The target is a bacterial RidA family protein.

Target sequence: MPASPFPHIYNTDQAPKAIGPYSQAAAAGDLLFISGQLPIDPQTGEFASGGIEERSRQCLNNVTAIAQAAETDLSRAVKVNIYLTDMGNFERVNRVYAEYFAGEPPARLAIQVAGLPKNADIEIEAVISL

Starting nanobody sequence, numbered sequentially along the chain: EVQLVESGGGLVEAGGSLRLSCVASGLAFFLISMAWFRQVPGQEREFVSHIYWNGDDTYYADSVKGRFTISRDNAKNAMYLQMNELKPDDTAVYYCAAIFAVRRDPGSPSGYAFWGQGTQVTVSS

The predicted pose of the binder on its target:
């Protein structure tokens, strides 16, 4: 029996470093699981300045950079989860999101949560096919 | 805030060469795949070439294979199209286009989220 792949761990300096007991991404079989991305600019270590649009873009850029470290990209996304602290931001977030998933978008969840790490107002996670 | 700006078009005699540039701003260039399309007035945009975000995977329309070369320079946020052995049939407005995801045929204009304003290439006989 061939050995099953053990989870491969991926990381990149083009997304925020893990600051706790998690990896930026782990893969098992043909699926890559990307940890929730806060709107942190990996070059400055701070939240992207501006409005929710800039923070949404930063989350999605971080997801994309991690996918690229695993030699895949958003074109192979299977599921994307969006967590917001204020659902009133949804339409603005959705407009930015559409720029990253033109054409046939993946499955999606968008919900309001009571809070996010570091008092962020948005967090995005994804599952991507390798 | 996202801009793609083409340059390098002009008038050239058949058999000549031109190099087009597309400079991107307002987006993280190393995350995108990019393409060149061209359009003759009254016709649909025609796919010319595509370059994947990794810089290694390229695709060309049959009509330009062997004559055109696409490339990118992430340090300059730029994509290029080297056009050699130009023919009158290459006369068109050339557009650069970009996308973060490539789920669709790279030859379809509908799949690209960002577009430049175009640069005219005219090839005289």
């Amino acid at each position: 029996m061939p050995a099953s792949p053990f989870p491969h761990i991926y990381n990149t300096d083009q997304a925020p470093k893990a600051i706790g007991p998690y990896s930026q991404a782990a893969a098992a079989g043909d699926l890559l699981f990307i940890s929730g991305q806060l709107p942190i600019d990996p070059q400055t270590g701070e939240f992207a300045s501006g409005g929710i649009e800039e923070r949404s873009r930063q989350c999605l850029n971080n997801v994309t950079a991690i996918a690229q470290a695993a030699e895949t990209d958003l074109s192979r996304a299977v599921k994307v989860n969006i967590y917001l602290t204020d659902m009133g931001n949804f339409e603005r977030v959705n407009r930015v999101y559409a720029e990253y998933f033109a054409g046939e978008p993946p499955a999606r969840l968008a919900i309001q949560v009571a809070g996010l790490p570091k008092n962020a107002d948005i967090e995005i996670e994804a599952v991507i096919s390798l | 805030e996202v801009q793609l700006v083409e340059s390098g078009g002009g008038l050239v005699e058949a058999g000549g060469s031109l190099r087009l540039s597309c400079v991107a701003s307002g987006l993280a260039f190393f995350l995108i795949s990019m393409a060149w399309f061209r359009q003759v007035p009254g016709q649909e945009r025609e796919f010319v070439s595509h370059i994947y975000w990794n810089g290694d995977d390229t695709y060309y329309a049959d009509s330009v294979k062997g004559r055109f070369t696409i490339s990118r320079d992430n340090a300059k946020n730029a994509m290029y199209l080297q056009m050699n052995e130009l023919k009158p049939d290459d006369t068109a407005v050339y557009y650069c286009a970009a996308i973060f995801a490539v789920r669709r045929d790279p030859g379809s204009p509908s799949g690209y989220a960002f577009w430049g304003q175009g640069t005219q290439v005219t090839v005289s006989s």

All structures and outcomes described here are computed predictions, and none has been measured in an experiment.

Problem: How does a design with F30S in CDR1 and Y52R in CDR2 compare with the starting nanobody?

Solution: It is superior by the score and becomes the incumbent, the design on which further substitutions are made. Binder Y52 hydrogen bonds to target D73, whereas the positively charged R52 forms a salt bridge with it. Binder F30 rests against target Q14, while the smaller S30 only grazes target Q68. Binder I99 also gains packing against target A102. The charge pair plausibly helps, but this design cannot separate the two substitutions.

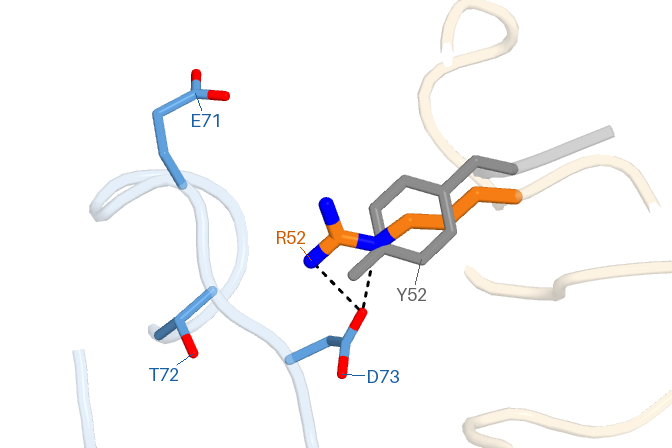
Y52R, with the old side chain in gray, the new one in orange, and target E71, T72 and D73 in blue. In every panel, a dashed line is a polar contact in that particular model; the text follows the consensus of the predictions, so the two can differ.

Problem: What happens with F100N in CDR3?

Solution: This design is inferior by the score. Both side chains lie against target Y100, but a small polar amide is probably a poorer partner for that aromatic ring than phenylalanine is.

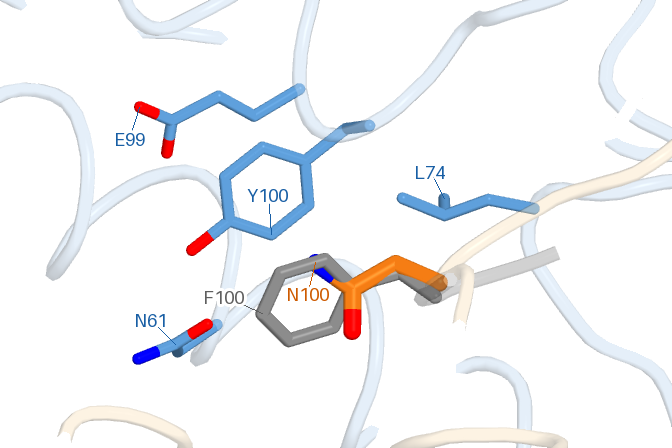
F100N with target N61, L74, E99 and Y100.

Problem: How does W53H in CDR2 fare?

Solution: By the score, it is far inferior. Binder W53 packs against target Q68 and D73 and hydrogen bonds to D73. Histidine keeps only the Q68 contact, which suggests that its smaller ring cannot span both residues.

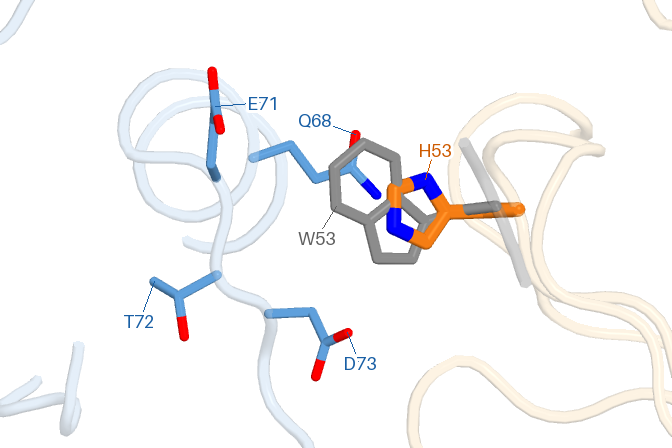
W53H beside target Q68, E71, T72 and D73.

Problem: What is the effect of S33H in CDR1?

Solution: The design is far superior by the score, and H33 joins the incumbent. Binder S33 has no stable contact with the target, but histidine hydrogen bonds to target D73 and S75 and packs against D73. Its longer side chain, able to donate and accept hydrogen bonds, seems to reach partners that serine cannot.

Nearby, the backbone of binder S30 gains a hydrogen bond to target Q68, and binder R52 gains one to the backbone of target E71. Binder A101 trades packing on target S75 for target F101, and binder I99 loses its packing against target A102.

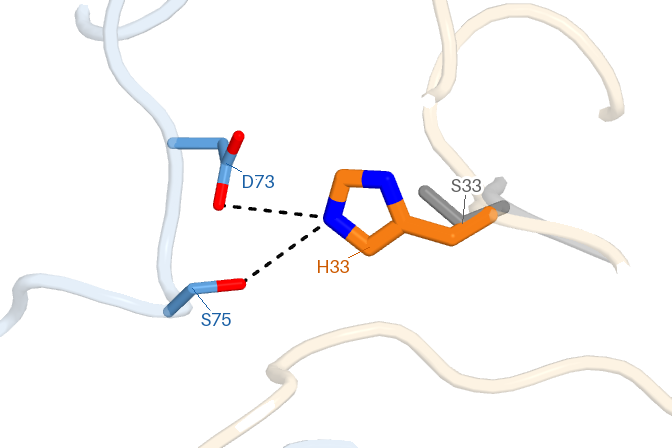
S33H with target D73 and S75.

Problem: Where does F100Y in CDR3 stand against the incumbent?

Solution: It is far inferior by the score. The new tyrosine still lies against target Y100, and binder A101 gains a backbone hydrogen bond to that residue. However, packing is lost between binder H33 and target D73, and between binder R103 and target P106. The added hydroxyl may shift the loop, though the contacts do not clearly explain so large a drop.

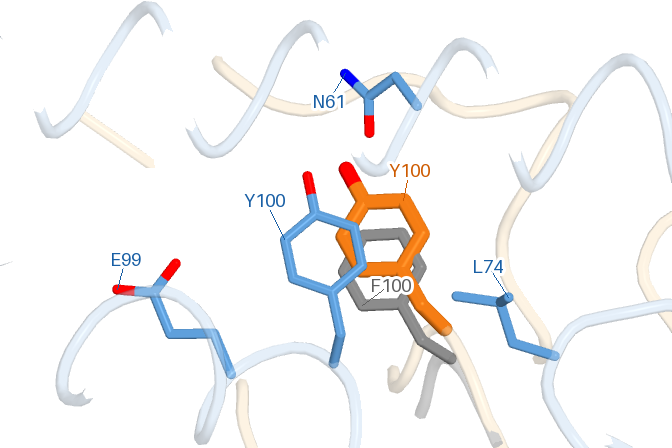
F100Y among target N61, L74, E99 and Y100.

Problem: What follows from R52S in CDR2?

Solution: The result is far inferior by the score. Binder R52 holds target D73 by a salt bridge and the E71 backbone by a hydrogen bond, and short, neutral serine does neither. The hydrogen bonds from binder S30 to target Q68 and from binder W53 to target D73 also go, as does the packing of binder H33, so arginine appears to steady its neighbours.

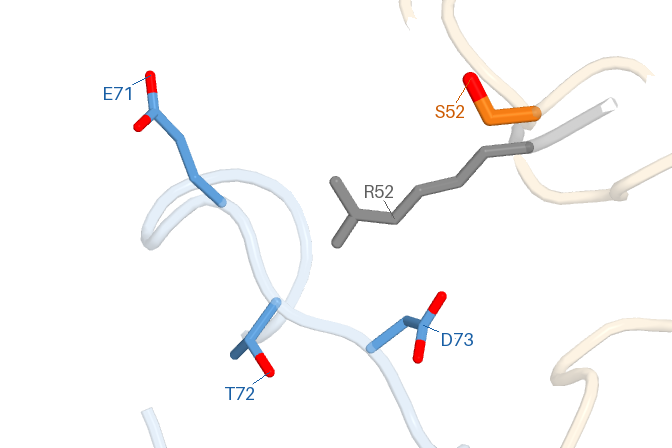
R52S near target E71, T72 and D73.

Problem: How does a design with G111I in CDR3 compare?

Solution: By the score it is inferior. Like glycine, isoleucine only brushes target A102 and G103, so its bulk adds no firm contact. Binder R103 gains packing against target P105, while binder H33 loses it against target D73. These small shifts leave the cause uncertain.

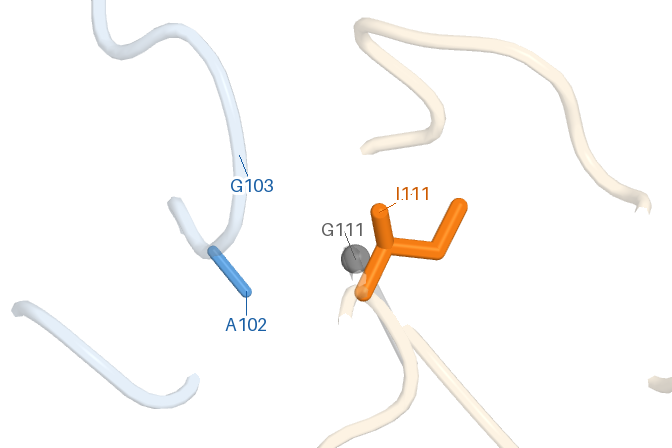
G111I beside target A102 and G103.

Problem: What do R103K and F114V, both in CDR3, do together?

Solution: They make the design far inferior by the score. Binder R103 hydrogen bonds to the target backbone at L74, S75, A77 and E104 and packs against S75, G103, E104 and P106. Binder F114 rests on target E99. Neither replacement keeps a lasting contact, and binder S30, H33 and W53 also lose interactions. Lysine retains the charge but lacks arginine's broad array of hydrogen bond donors. That may matter, although the loss cannot be assigned to either substitution alone.

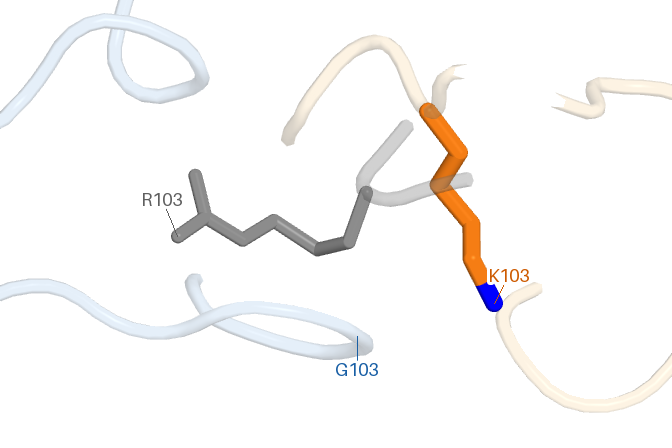
R103K near target G103, with the old binder laid onto the new pose.

Problem: How does the incumbent respond to R104N in CDR3?

Solution: The two designs are about level by the score, and R104 stays. Binder R104 packs against target E104 and forms a salt bridge with it, whereas asparagine only skims target G103 and E104. This salt bridge apparently contributes little, perhaps because water competes for the charges.

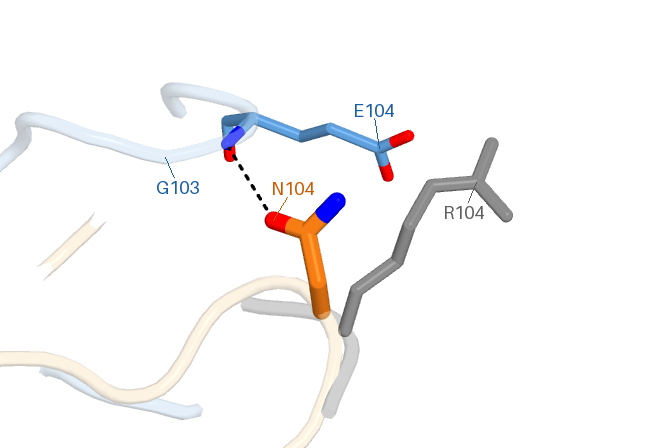
R104N with target G103 and E104.

Problem: What is the outcome of R52K in CDR2?

Solution: This design proves far inferior by the score. Lysine hardly meets target D73, losing both arginine's salt bridge and its hydrogen bond to the target E71 backbone. Packing shifts elsewhere, and binder V102 loses its backbone hydrogen bond to target S75. Taken with R52S, this suggests that the position needs arginine's reach and geometry as well as its charge.

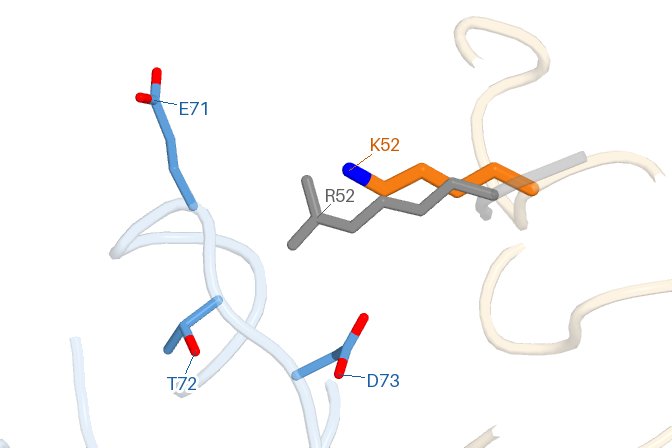
R52K beside target E71, T72 and D73.

Problem: How does R103D in CDR3 turn out?

Solution: It is far inferior to the incumbent by the score. Arginine's network along the target backbone gives way to a faint contact with target G103. Aspartate is short and negative, so it is presumably ill suited to backbone carbonyls that need donors. Binder R52 gains a salt bridge with target E71, but binder H33 loses its hold on target D73, and binder S30 its bond to target Q68.

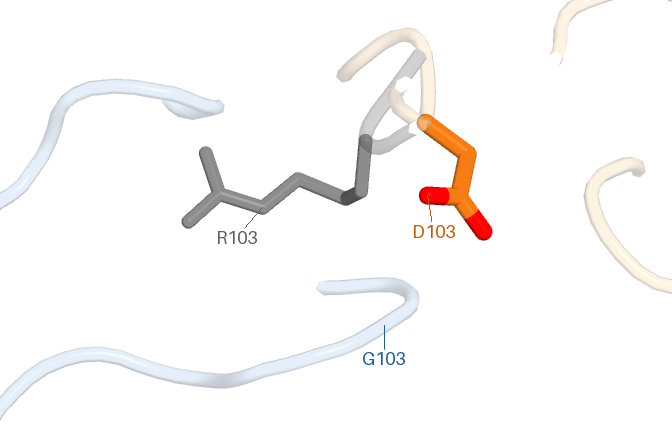
R103D near target G103, with the old binder superimposed on the new pose.

Problem: What does S110K in CDR3 do?

Solution: By the score, the design is essentially unchanged, and the incumbent keeps S110. Serine grazes target A102, and lysine grazes target A102 and G103. Neither engages firmly, as expected at the edge of an interface.

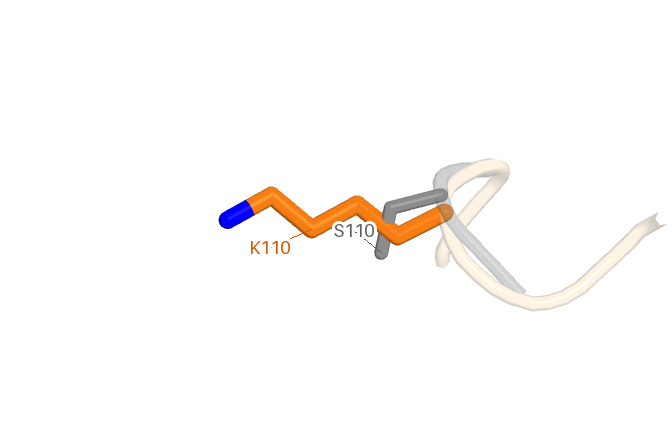
S110K, with no target residue close enough to be drawn.

Problem: How does the CDR3 pair S110G and F114I fare?

Solution: The pair is inferior by the score. Binder position 110 still just brushes target A102, while I114 loses phenylalanine's packing against target E99. Binder H33 and R103 also lose packing against target D73 and P106, respectively. Removing the aromatic ring is a plausible cause, but glycine's added flexibility cannot be excluded.

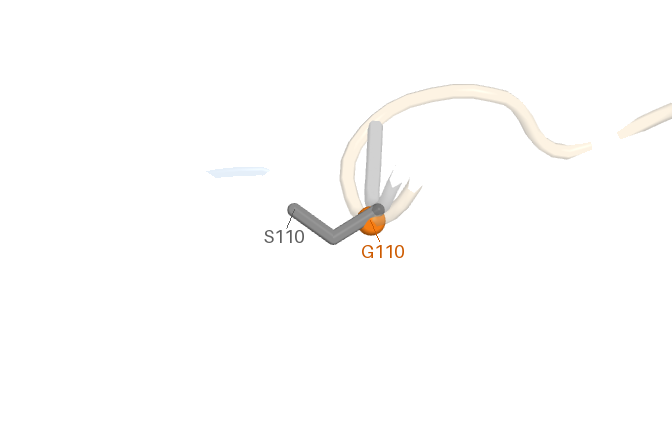
S110G, with no target residue near enough to appear.

Problem: What comes of V102S in CDR3?

Solution: A design far inferior by the score results. The backbone of binder V102 hydrogen bonds to target S75, which S102 scarcely contacts. Binder S30 and W53 lose their hydrogen bonds too, and binder H33 its packing. Serine has the same backbone groups, so valine's branched side chain probably helps hold the loop in position.

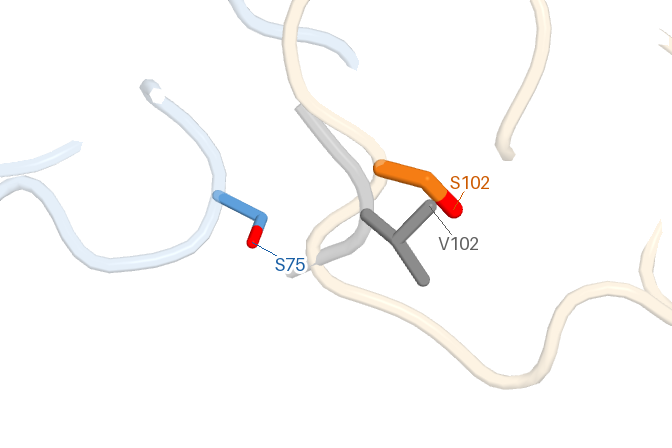
V102S beside target S75.

Problem: Where does G111D in CDR3 leave the design?

Solution: It is roughly equal by the score, so G111 is retained. Aspartate packs against target G103, where glycine only skims target A102 and G103. Binder H33 loses its packing against target D73, as it does with G111I, so that loss alone is unlikely to explain the isoleucine result. A polar side chain may simply suit this edge better than a hydrophobic one.

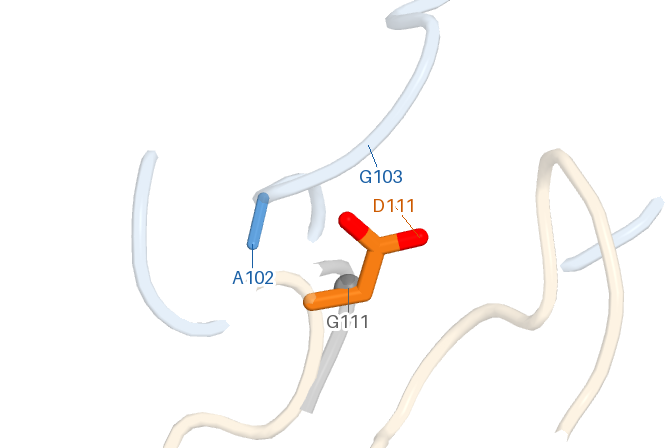
G111D with target A102 and G103.

Problem: How does A28I in CDR1 compare with the incumbent?

Solution: It is superior by the score and is adopted. Binder A28 hardly reaches target N61, whereas isoleucine packs against it. The larger side chain likely fills a gap beside the target helix.

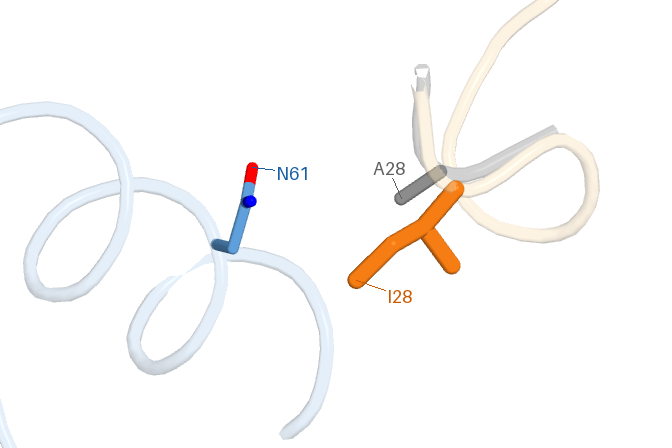
A28I beside target N61.

The best design overall carries A28I, F30S, S33H and Y52R. It is far superior to the starting nanobody by the score, and its interface is predicted with confidence.

Final sequence: EVQLVESGGGLVEAGGSLRLSCVASGLIFSLIHMAWFRQVPGQEREFVSHIRWNGDDTYYADSVKGRFTISRDNAKNAMYLQMNELKPDDTAVYYCAAIFAVRRDPGSPSGYAFWGQGTQVTVSS

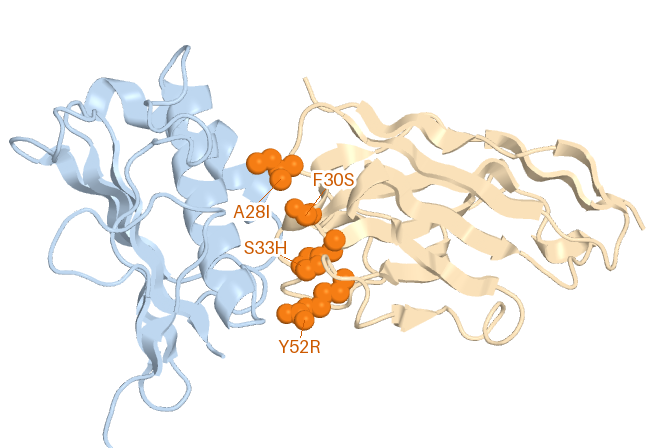
The final complex, with the target in pale blue, the binder in pale orange, and side chains that differ from the start as orange spheres.

The predictions favor a binder that surrounds target D73 with polar partners: histidine at 33, which also reaches target S75, arginine at 52 and tryptophan at 53. In CDR3 they favor arginine at 103 to bond with the target backbone, valine at 102 beside target S75, and phenylalanine at 100 against target Y100. Phenylalanine at 114 may also help, though it is never changed alone. Along the target helix from N61 to Q68, the preferred design packs with binder I28 and L31 and hydrogen bonds through the backbone of binder S30.

Binder positions 104 and 110 tolerate asparagine and lysine, respectively, and 111 accepts aspartate but not isoleucine. The predictions disfavor serine at 52 or 102, asparagine at 100 and aspartate at 103. They also warn against trusting chemical resemblance at the core of this interface, where R52K, W53H and F100Y each carry a large predicted cost.